Q: What is the target, and where does the binder sit?

A: It is an HPr domain-containing protein from Fictibacillus, possibly just one domain of it. The binder, an antibody Fv, lies across its beta strands and N-terminus. All structures and effects here come from a prediction model and may not reflect real binding.

Q: The target sequence is: MKNISSRSYSANGKITAAKAMSILKTAHKYKNKVFISREGMTLPAQQLASLVSFFLTLKEGESFLVIAEGRDADAFLDHLHHQFQ

The starting antibody is: VH: QVQLQESGPGLVKPSETLSLTCTVSGGSISSSNYNWGWIRQPPGKGLEWIGSISYSGSTNYNPSLKSRVTISVDTSKNQFSLKMNSMTAADTAVYYCARIQVHVSPFSSFPHLPLIVYWGQGTLVTVSS VL: QSALTQPPSVSGAPGQRVAISCTGSSANIGKGSHVHWYQQLPRTAPKLLIYGNTIRPSGVPDRFSGSQSGTSASLVITGLQPEDEADYFCQSYDGSLDAIVFGTGTKVTVL

Computed backbone of the complex, before any changes:
Amino acid sequence: MKNISSRSYSANGKITAAKAMSILKTAHKYKNKVFISREGMTLPAQQLASLVSFFLTLKEGESFLVIAEGRDADAFLDHLHHQFQ
Amino acid sequence: QVQLQESGPGLVKPSETLSLTCTVSGGSISSSNYNWGWIRQPPGKGLEWIGSISYSGSTNYNPSLKSRVTISVDTSKNQFSLKMNSMTAADTAVYYCARIQVHVSPFSSFPHLPLIVYWGQGTLVTVSS
Amino acid sequence: QSALTQPPSVSGAPGQRVAISCTGSSANIGKGSHVHWYQQLPRTAPKLLIYGNTIRPSGVPDRFSGSQSGTSASLVITGLQPEDEADYFCQSYDGSLDAIVFGTGTKVTVL
């Protein structure tokens, strides 16, 4: 069974297309399956348009999860965490 | 790959204390991303979460059991343990240790993905006189 | 002491579809609380089957699918196979108890 890990993030400020692209580039680099989830709705982080649409519907301060599956899931999430600081 | 293994006695007398240890290999117990938990299953019945502990010693217990449960961690041995007082026949079960995924957020507490990927193989504990 | 409610058993012939319900409350299903599913073969530890309501881990066949609506979740097995005969448990987090809760379990029998 591959490792599965997650981190919570808040929409404390506008999540931009640049941040959505950063998620995709980081996910590609680490070769993990990556999902974005809020309020029970989950979608794969595979295409920029889908991520941008997801982020455009977030309210200020609303929380969401980034979920990663793969050998390097923790490393991916640690790297991504630093990008959103 | 992370592996978990339970150890301890398989037979406990009524009113005595159960003591189990879980040894973690293939990974470190010292991570803020995970809690370490105990789950039990009476023969032929369902799963019941007993409690969890973080690498720093913070515990969370099932409210129905917490008066008689203590979970501890020893990071130097890469182990965590369960003690359960006042055992009765109703406590006869297979006991599993487990790694519980928690999520970490510097900006909010959105806690609703406690998930178990790695389970121990389980150890049967029988309470009998 | 709350548990998620599942039917005690379901059955189907090979190739058929079976569905397993998991019923909770607003404290433990919905509103950000995810449901996970575990498969337990005889004399083995539970194995993660579905997580985050709908996601299949790598290695789980696509005949398994999960969903969540309101305060309930469902696991569906299509194309039922003999090796799917097992116990199935849902699991969530109950915010009012600050506790991990499991479903009552469902035995799937392949006829």

How are the residues labelled?

A: Numbering is sequential along each chain, with no antibody scheme. HC and LC mark the binder's heavy and light chains, and residues without either label are the target's. Each mutant is compared with the parent sequence, the best design so far.

Q: LC His34, in CDR-L1, hydrogen-bonds to target Ser37. Would LC His34 to Tyr bind more weakly than the parent sequence, or more strongly?

A: More strongly, the model predicts, so this becomes the parent sequence. Tyrosine keeps the hydrogen bond and also packs against Ser37 and Leu65. Its larger ring probably suits this mixed polar and greasy patch, although a few contacts elsewhere disappear.

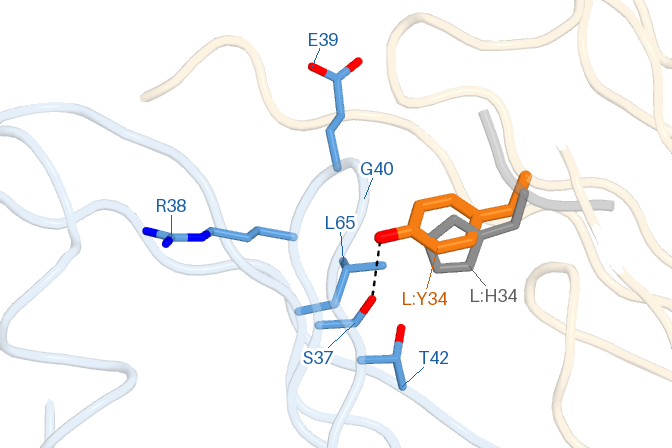
LC His34 to Tyr near target Ser37 and Leu65, with the old side chain gray, the new one orange and target residues blue. Only one of the repeated predictions is pictured each time, with dashes for its possible hydrogen bonds; some don't hold up in repeat predictions, and the text doesn't count them.

Q: In CDR-H3, HC Leu113 rests on Leu65 and Ile67, while HC Tyr118 grazes Met1, Lys2 and Asn3. With HC Leu113 to Val and HC Tyr118 to Gly together, would binding stay the same?

A: No, it is predicted to drop sharply, and the pair is discarded. The model cannot place the binder reliably. Both substitutions remove bulk, and glycine may loosen the loop, but their shares cannot be separated.

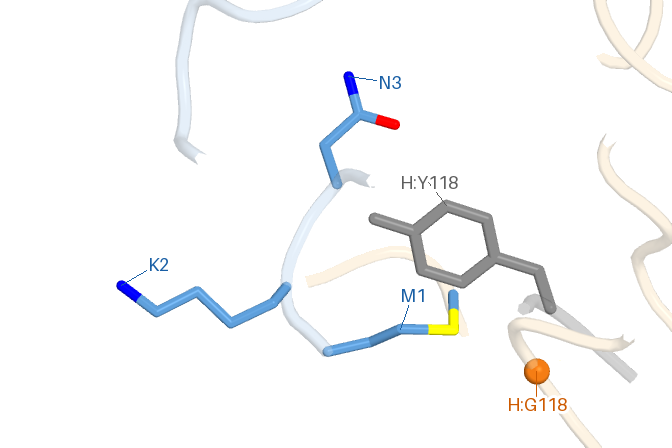
HC Tyr118 to Gly beside target Met1, Lys2 and Asn3.

Q: LC Arg56, in CDR-L2, only brushes Glu69. Could LC Arg56 to Lys tighten the hold?

A: No, the predicted hold is similar, and arginine stays. Lysine just skims Lys33 and Glu69. Exchanging one positive side chain for another at the fringe probably changes little.

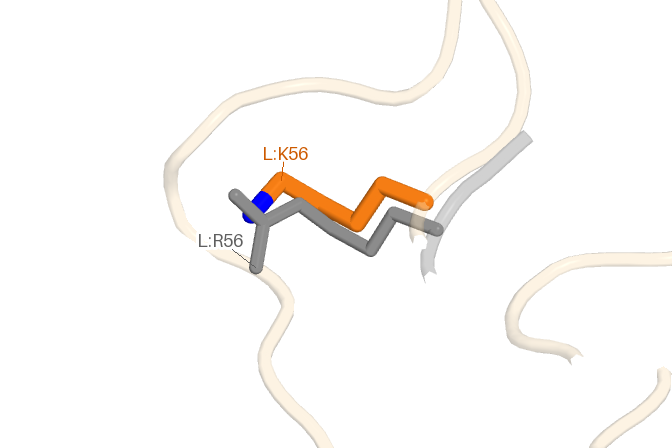
LC Arg56 to Lys, with no target residue near enough to draw.

Q: Also in CDR-H3, HC Phe110 has no stable contact in the parent sequence, and HC Leu115 lies against Ile4. Does binding rise after HC Phe110 to Trp with HC Leu115 to Phe?

A: No, computed binding falls steeply, so neither is kept. The tryptophan packs against Ser37, Arg38, Ser63, Phe64 and Leu65, and the phenylalanine stays on Ile4, but LC Tyr51 loses its hydrogen bond to Glu69. The added bulk may shift the binder, so more contact need not mean a better fit.

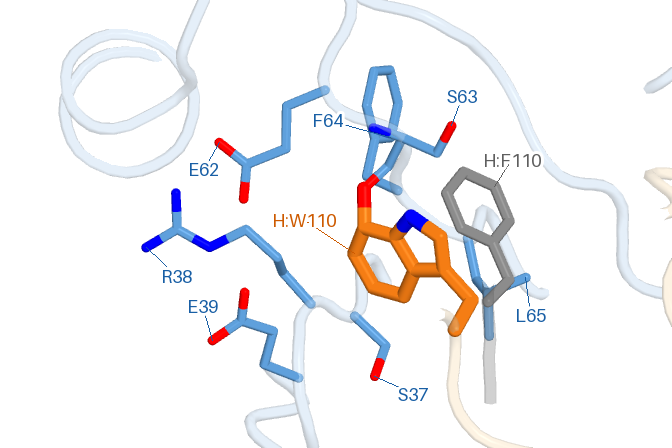
HC Phe110 to Trp near target Ser37, Arg38 and Ser63 to Leu65, with the old binder overlaid on the new pose.

Q: LC Tyr34 hydrogen-bonds to Ser37 and covers Leu65. How would a mutant carrying LC Tyr34 to Thr fare?

A: Likely worse than the parent sequence, by prediction, so tyrosine remains. Threonine makes no lasting contact. It has a hydroxyl too, but seems too short to reach where either histidine or tyrosine does.

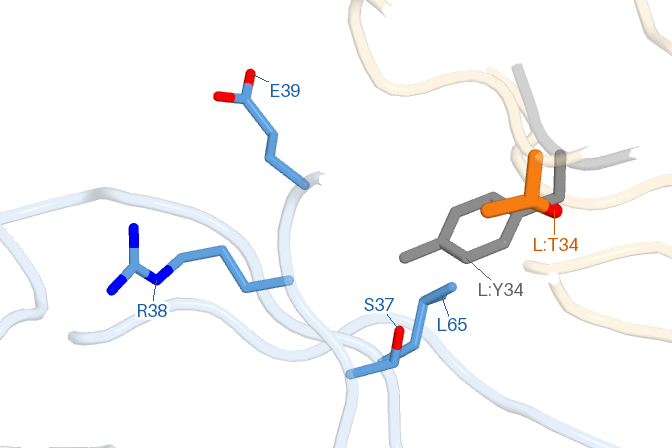
LC Tyr34 to Thr near target Ser37 and Leu65.

Q: HC Tyr118 skims the target's N-terminus. LC Tyr51, in the framework, packs on Ile4 and Ile67 and hydrogen-bonds to Glu69. Would HC Tyr118 to Ile with LC Tyr51 to Pro bind more weakly or more strongly?

A: Far more weakly, the model suggests, and both are dropped. No dependable binding arrangement emerges. Proline lacks the ring and hydroxyl that engage the target and may distort the framework strand, though the HC substitution could also contribute.

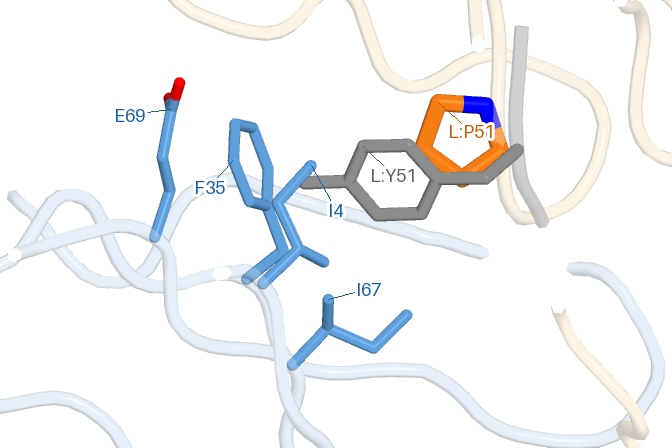
LC Tyr51 to Pro near target Ile4, Phe35, Ile67 and Glu69.

Q: HC Val117, in CDR-H3, touches Met1 and Ile4. If HC Val117 to Ile were the only difference, would binding stay the same?

A: No, it is expected to increase, and this is the new parent sequence. Isoleucine sits against Asn3 and Ile4, and HC Gln101 also comes to rest on Ile4, while HC Tyr34 stops packing on Asp74. The extra carbon plausibly fills space around Ile4.

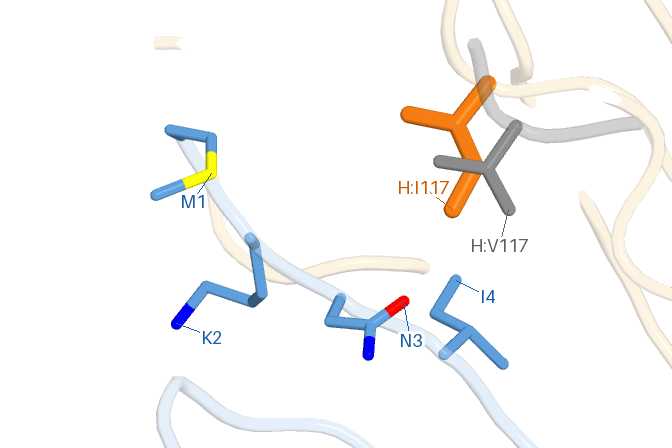
HC Val117 to Ile beside target Met1 through Ile4.

Q: LC Tyr51 now lies against Ile4 and Glu69, still hydrogen-bonding to the latter. Could LC Tyr51 to Met give a tighter hold?

A: No, a much looser one is predicted, so tyrosine stays. Methionine packs on Ile4 and Ile67 but cannot supply the bond to Glu69. Neighbouring contacts rearrange, with HC Leu113 leaving Ile67. Hydrophobic bulk alone seems a poor replacement for a rigid ring with a hydroxyl.

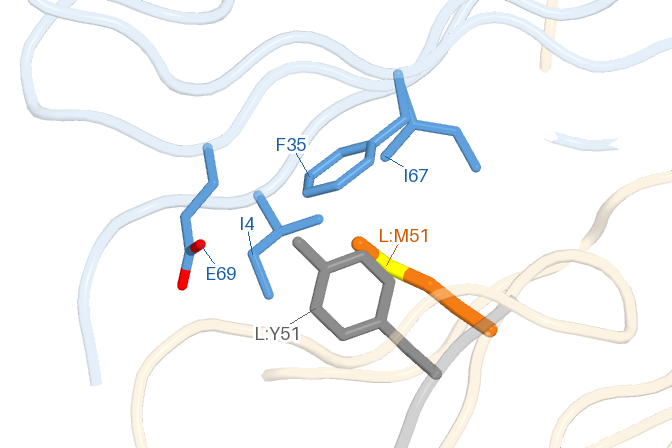
LC Tyr51 to Met near target Ile4, Ile67 and Glu69.

Q: HC Tyr34, in CDR-H1, hydrogen-bonds to Asn3 and Asp74. LC Pro57, in CDR-L2, hardly reaches Glu69. Does binding rise after HC Tyr34 to Val with LC Pro57 to Arg?

A: Yes, modelled binding rises, and both enter the parent sequence. Valine has no persistent contact, and arginine lightly brushes Met1, Ile4, Lys33 and Glu69. HC His103 gains packing on Leu65, while HC Arg99 loses its bond to Asn3. These contacts do not clearly explain the gain, and neither substitution can be credited alone.

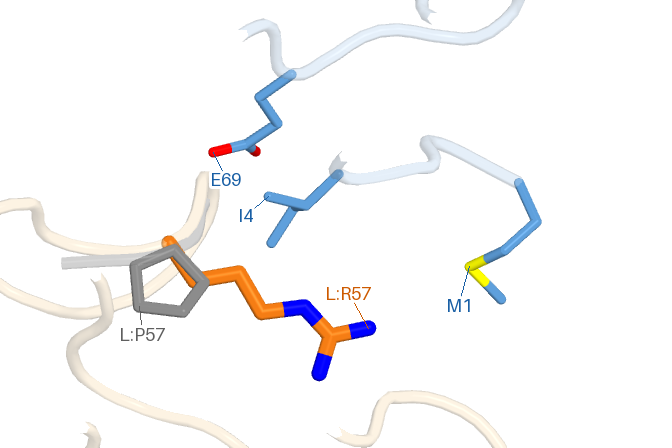
LC Pro57 to Arg near target Met1, Ile4 and Glu69.

Q: HC His103, in CDR-H3, rests on Ser6 and Leu65. How would HC His103 to Ser fare?

A: Likely on par in the model, and histidine is retained. Serine only grazes Ser6, Arg7, Ser8 and Leu65, but HC Leu113 picks up contact with Leu65, which may compensate.

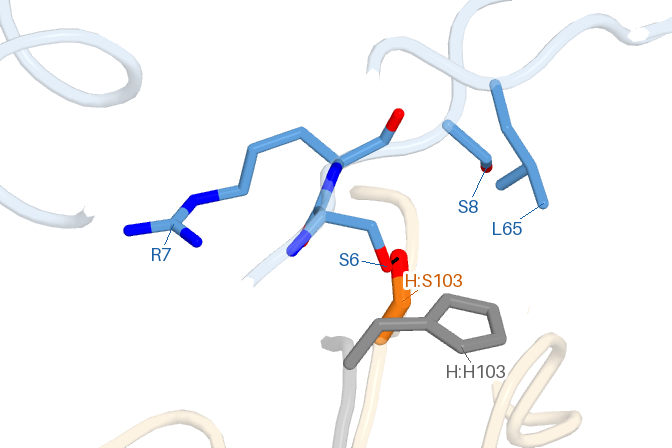
HC His103 to Ser beside target Ser6, Arg7, Ser8 and Leu65.

Q: HC Phe110 now packs against Ser8, Ser63, Phe64 and Leu65. Would HC Phe110 to Leu bind more weakly or more strongly?

A: Probably neither; the predictions are roughly equal, and the parent sequence stands. Leucine keeps these contacts except Leu65, and HC Val104 gains a backbone hydrogen bond with Ser8. A medium hydrophobic side chain appears sufficient.

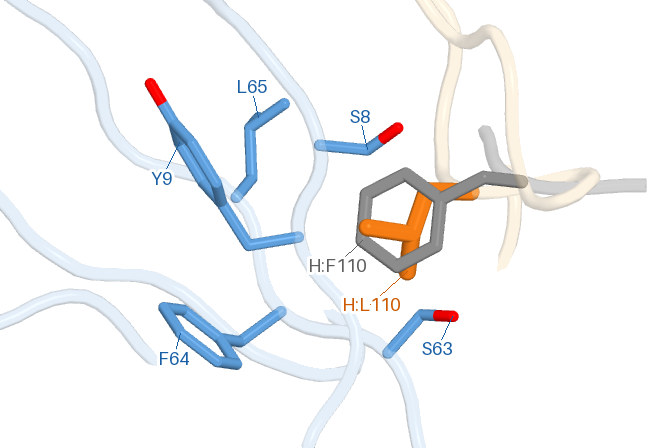
HC Phe110 to Leu near target Ser8, Ser63, Phe64 and Leu65.

Q: HC Leu113 leans on Ile67. With HC Leu113 to Val as the sole difference, would binding stay the same?

A: No, it is predicted to decrease, so leucine stays. Valine loses steady contact, and HC Phe110 comes off Ser63. The shorter side chain probably cannot reach Ile67, which may also account for part of the loss when it is paired with HC Tyr118 to Gly.

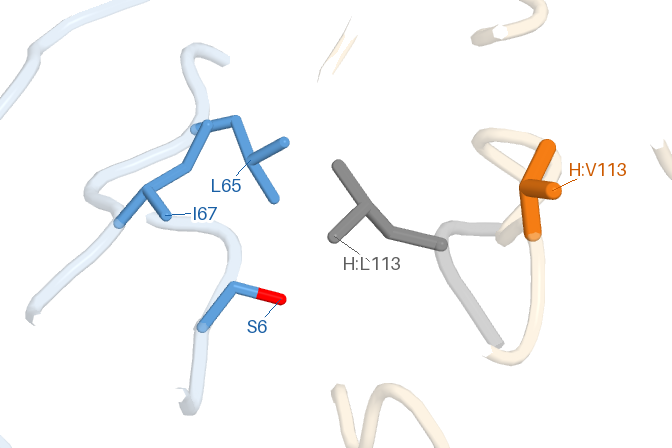
HC Leu113 to Val near target Ser6, Leu65 and Ile67.

Q: LC Arg57 makes only glancing contact with Met1, Ile4, Lys33 and Glu69. Could LC Arg57 to Gly tighten the hold?

A: No, the computed hold is looser, and arginine is kept. Glycine merely skims Glu69. The backbone bond from LC Arg56 to Lys33 disappears, as does some CDR-H3 packing on Ser63 and Leu65. Arginine may offer favorable charge near Glu69, or glycine may make the loop too flexible.

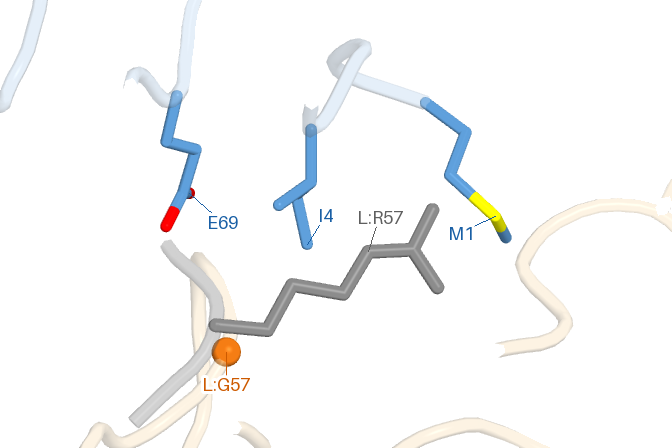
LC Arg57 to Gly near target Met1, Ile4 and Glu69.

Q: LC Ser58, in CDR-L2, hydrogen-bonds to Glu69 through both backbone and side chain. Does binding rise after LC Ser58 to Asp?

A: No, it stays flat in the prediction, and serine remains. Aspartate keeps the backbone bond and forms salt bridges with Lys2 and Lys33, but puts negative charge beside Glu69. LC Arg56 also loses its bond to Lys33. The gains and costs probably cancel.

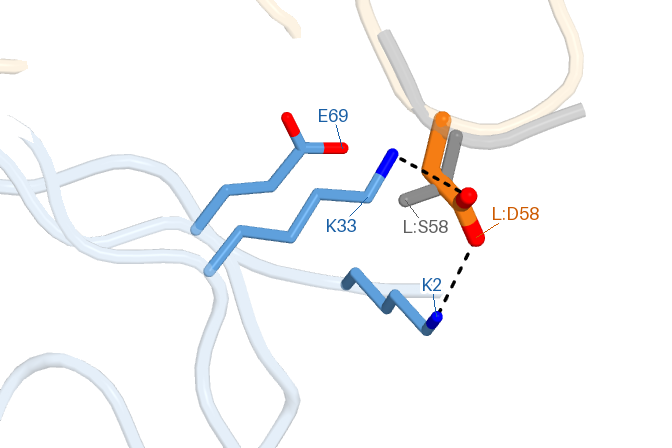
LC Ser58 to Asp among target Lys2, Lys33 and Glu69.

Q: LC Ile100, in CDR-L3, has no regular contact with the target. How would LC Ile100 to Leu fare?

A: It is expected to match the parent sequence and is not adopted. Leucine does not engage the target either, so this conservative exchange presumably leaves the interface alone.

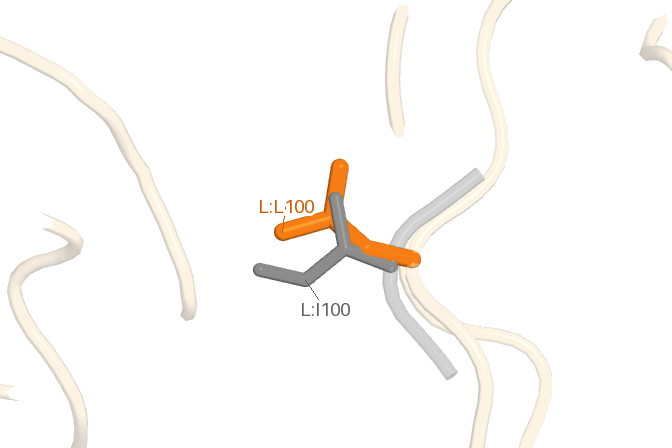
LC Ile100 to Leu, with no target residue within drawing range.

Q: HC Ile117 sits against Asn3 and Ile4. Would HC Ile117 to Gln bind more weakly or more strongly?

A: About equally, the model predicts, so isoleucine stays. Glutamine still packs on Ile4 and hydrogen-bonds to the backbone of Lys2 and Ile4, while HC His103 gains bonds to the backbone of Ser6 and Ser8. Polar contacts may repay the lost hydrophobicity without exceeding it.

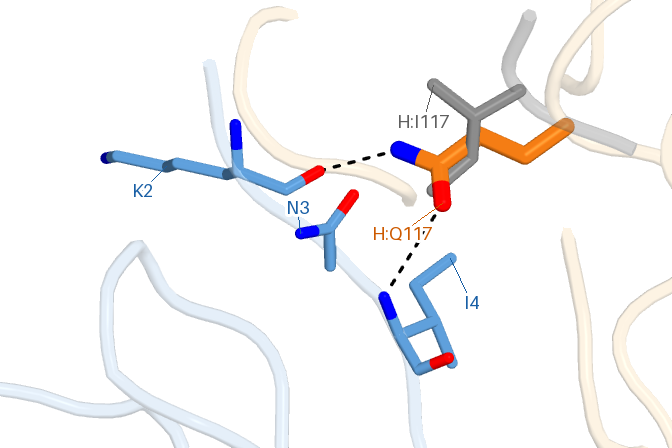
HC Ile117 to Gln beside target Lys2, Asn3 and Ile4.

Q: HC Leu115 packs against Ile4. If HC Leu115 to Trp were the only difference, would binding stay the same?

A: Yes, predicted binding is about unchanged, and leucine is kept. Tryptophan spreads over Ile4, Ser5 and Ile67 and hydrogen-bonds to the Ile4 backbone. A large ring seems to fit here, but the contacts do not explain why it brings no gain.

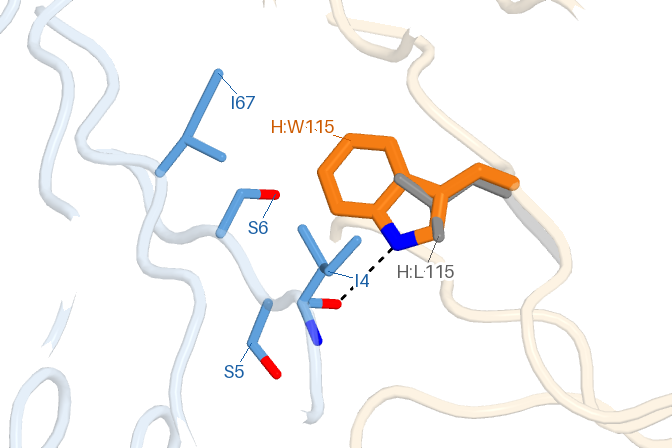
HC Leu115 to Trp near target Ile4, Ser5 and Ile67.

Q: Which design is best overall?

A: The one carrying LC His34 to Tyr, HC Val117 to Ile, HC Tyr34 to Val and LC Pro57 to Arg. It is predicted to bind far better than the start, with moderate confidence in the modelled interface.

Its sequence is: VH: QVQLQESGPGLVKPSETLSLTCTVSGGSISSSNVNWGWIRQPPGKGLEWIGSISYSGSTNYNPSLKSRVTISVDTSKNQFSLKMNSMTAADTAVYYCARIQVHVSPFSSFPHLPLIIYWGQGTLVTVSS VL: QSALTQPPSVSGAPGQRVAISCTGSSANIGKGSYVHWYQQLPRTAPKLLIYGNTIRRSGVPDRFSGSQSGTSASLVITGLQPEDEADYFCQSYDGSLDAIVFGTGTKVTVL

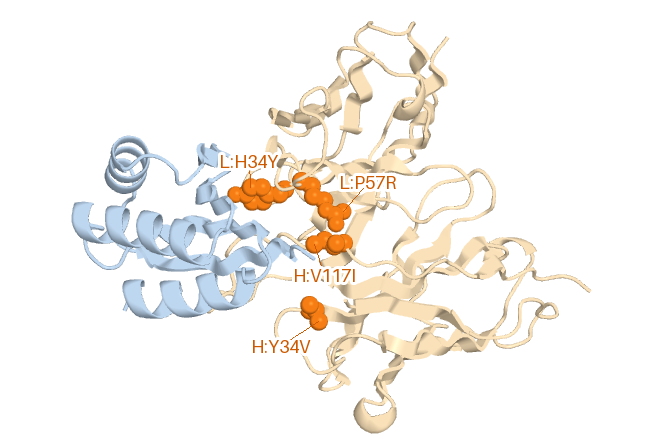
The whole final complex, with the target pale blue, the binder pale orange and side chains that differ from the start as orange spheres.

Q: What does this target want from a binder?

A: The predictions favor hydrophobic cover over Ile4, Leu65 and Ile67, with hydrogen bonds to Ser37 and Glu69 alongside. Tyrosine does both jobs at LC 34 and LC 51. In CDR-H3, they favor leucine's reach at HC 113 and isoleucine or glutamine over valine at HC 117. HC 110 accepts phenylalanine or leucine, and HC 115 leucine or tryptophan. Near Glu69, arginine beats glycine at LC 57, while extra salt bridges from LC 58 bring no net gain.

They argue against shortening LC Tyr34 or HC Leu113, replacing LC Tyr51, or enlarging HC 110 and HC 115 together. Both mutants that replace HC Tyr118 also fare badly, though each carries another substitution that could be responsible.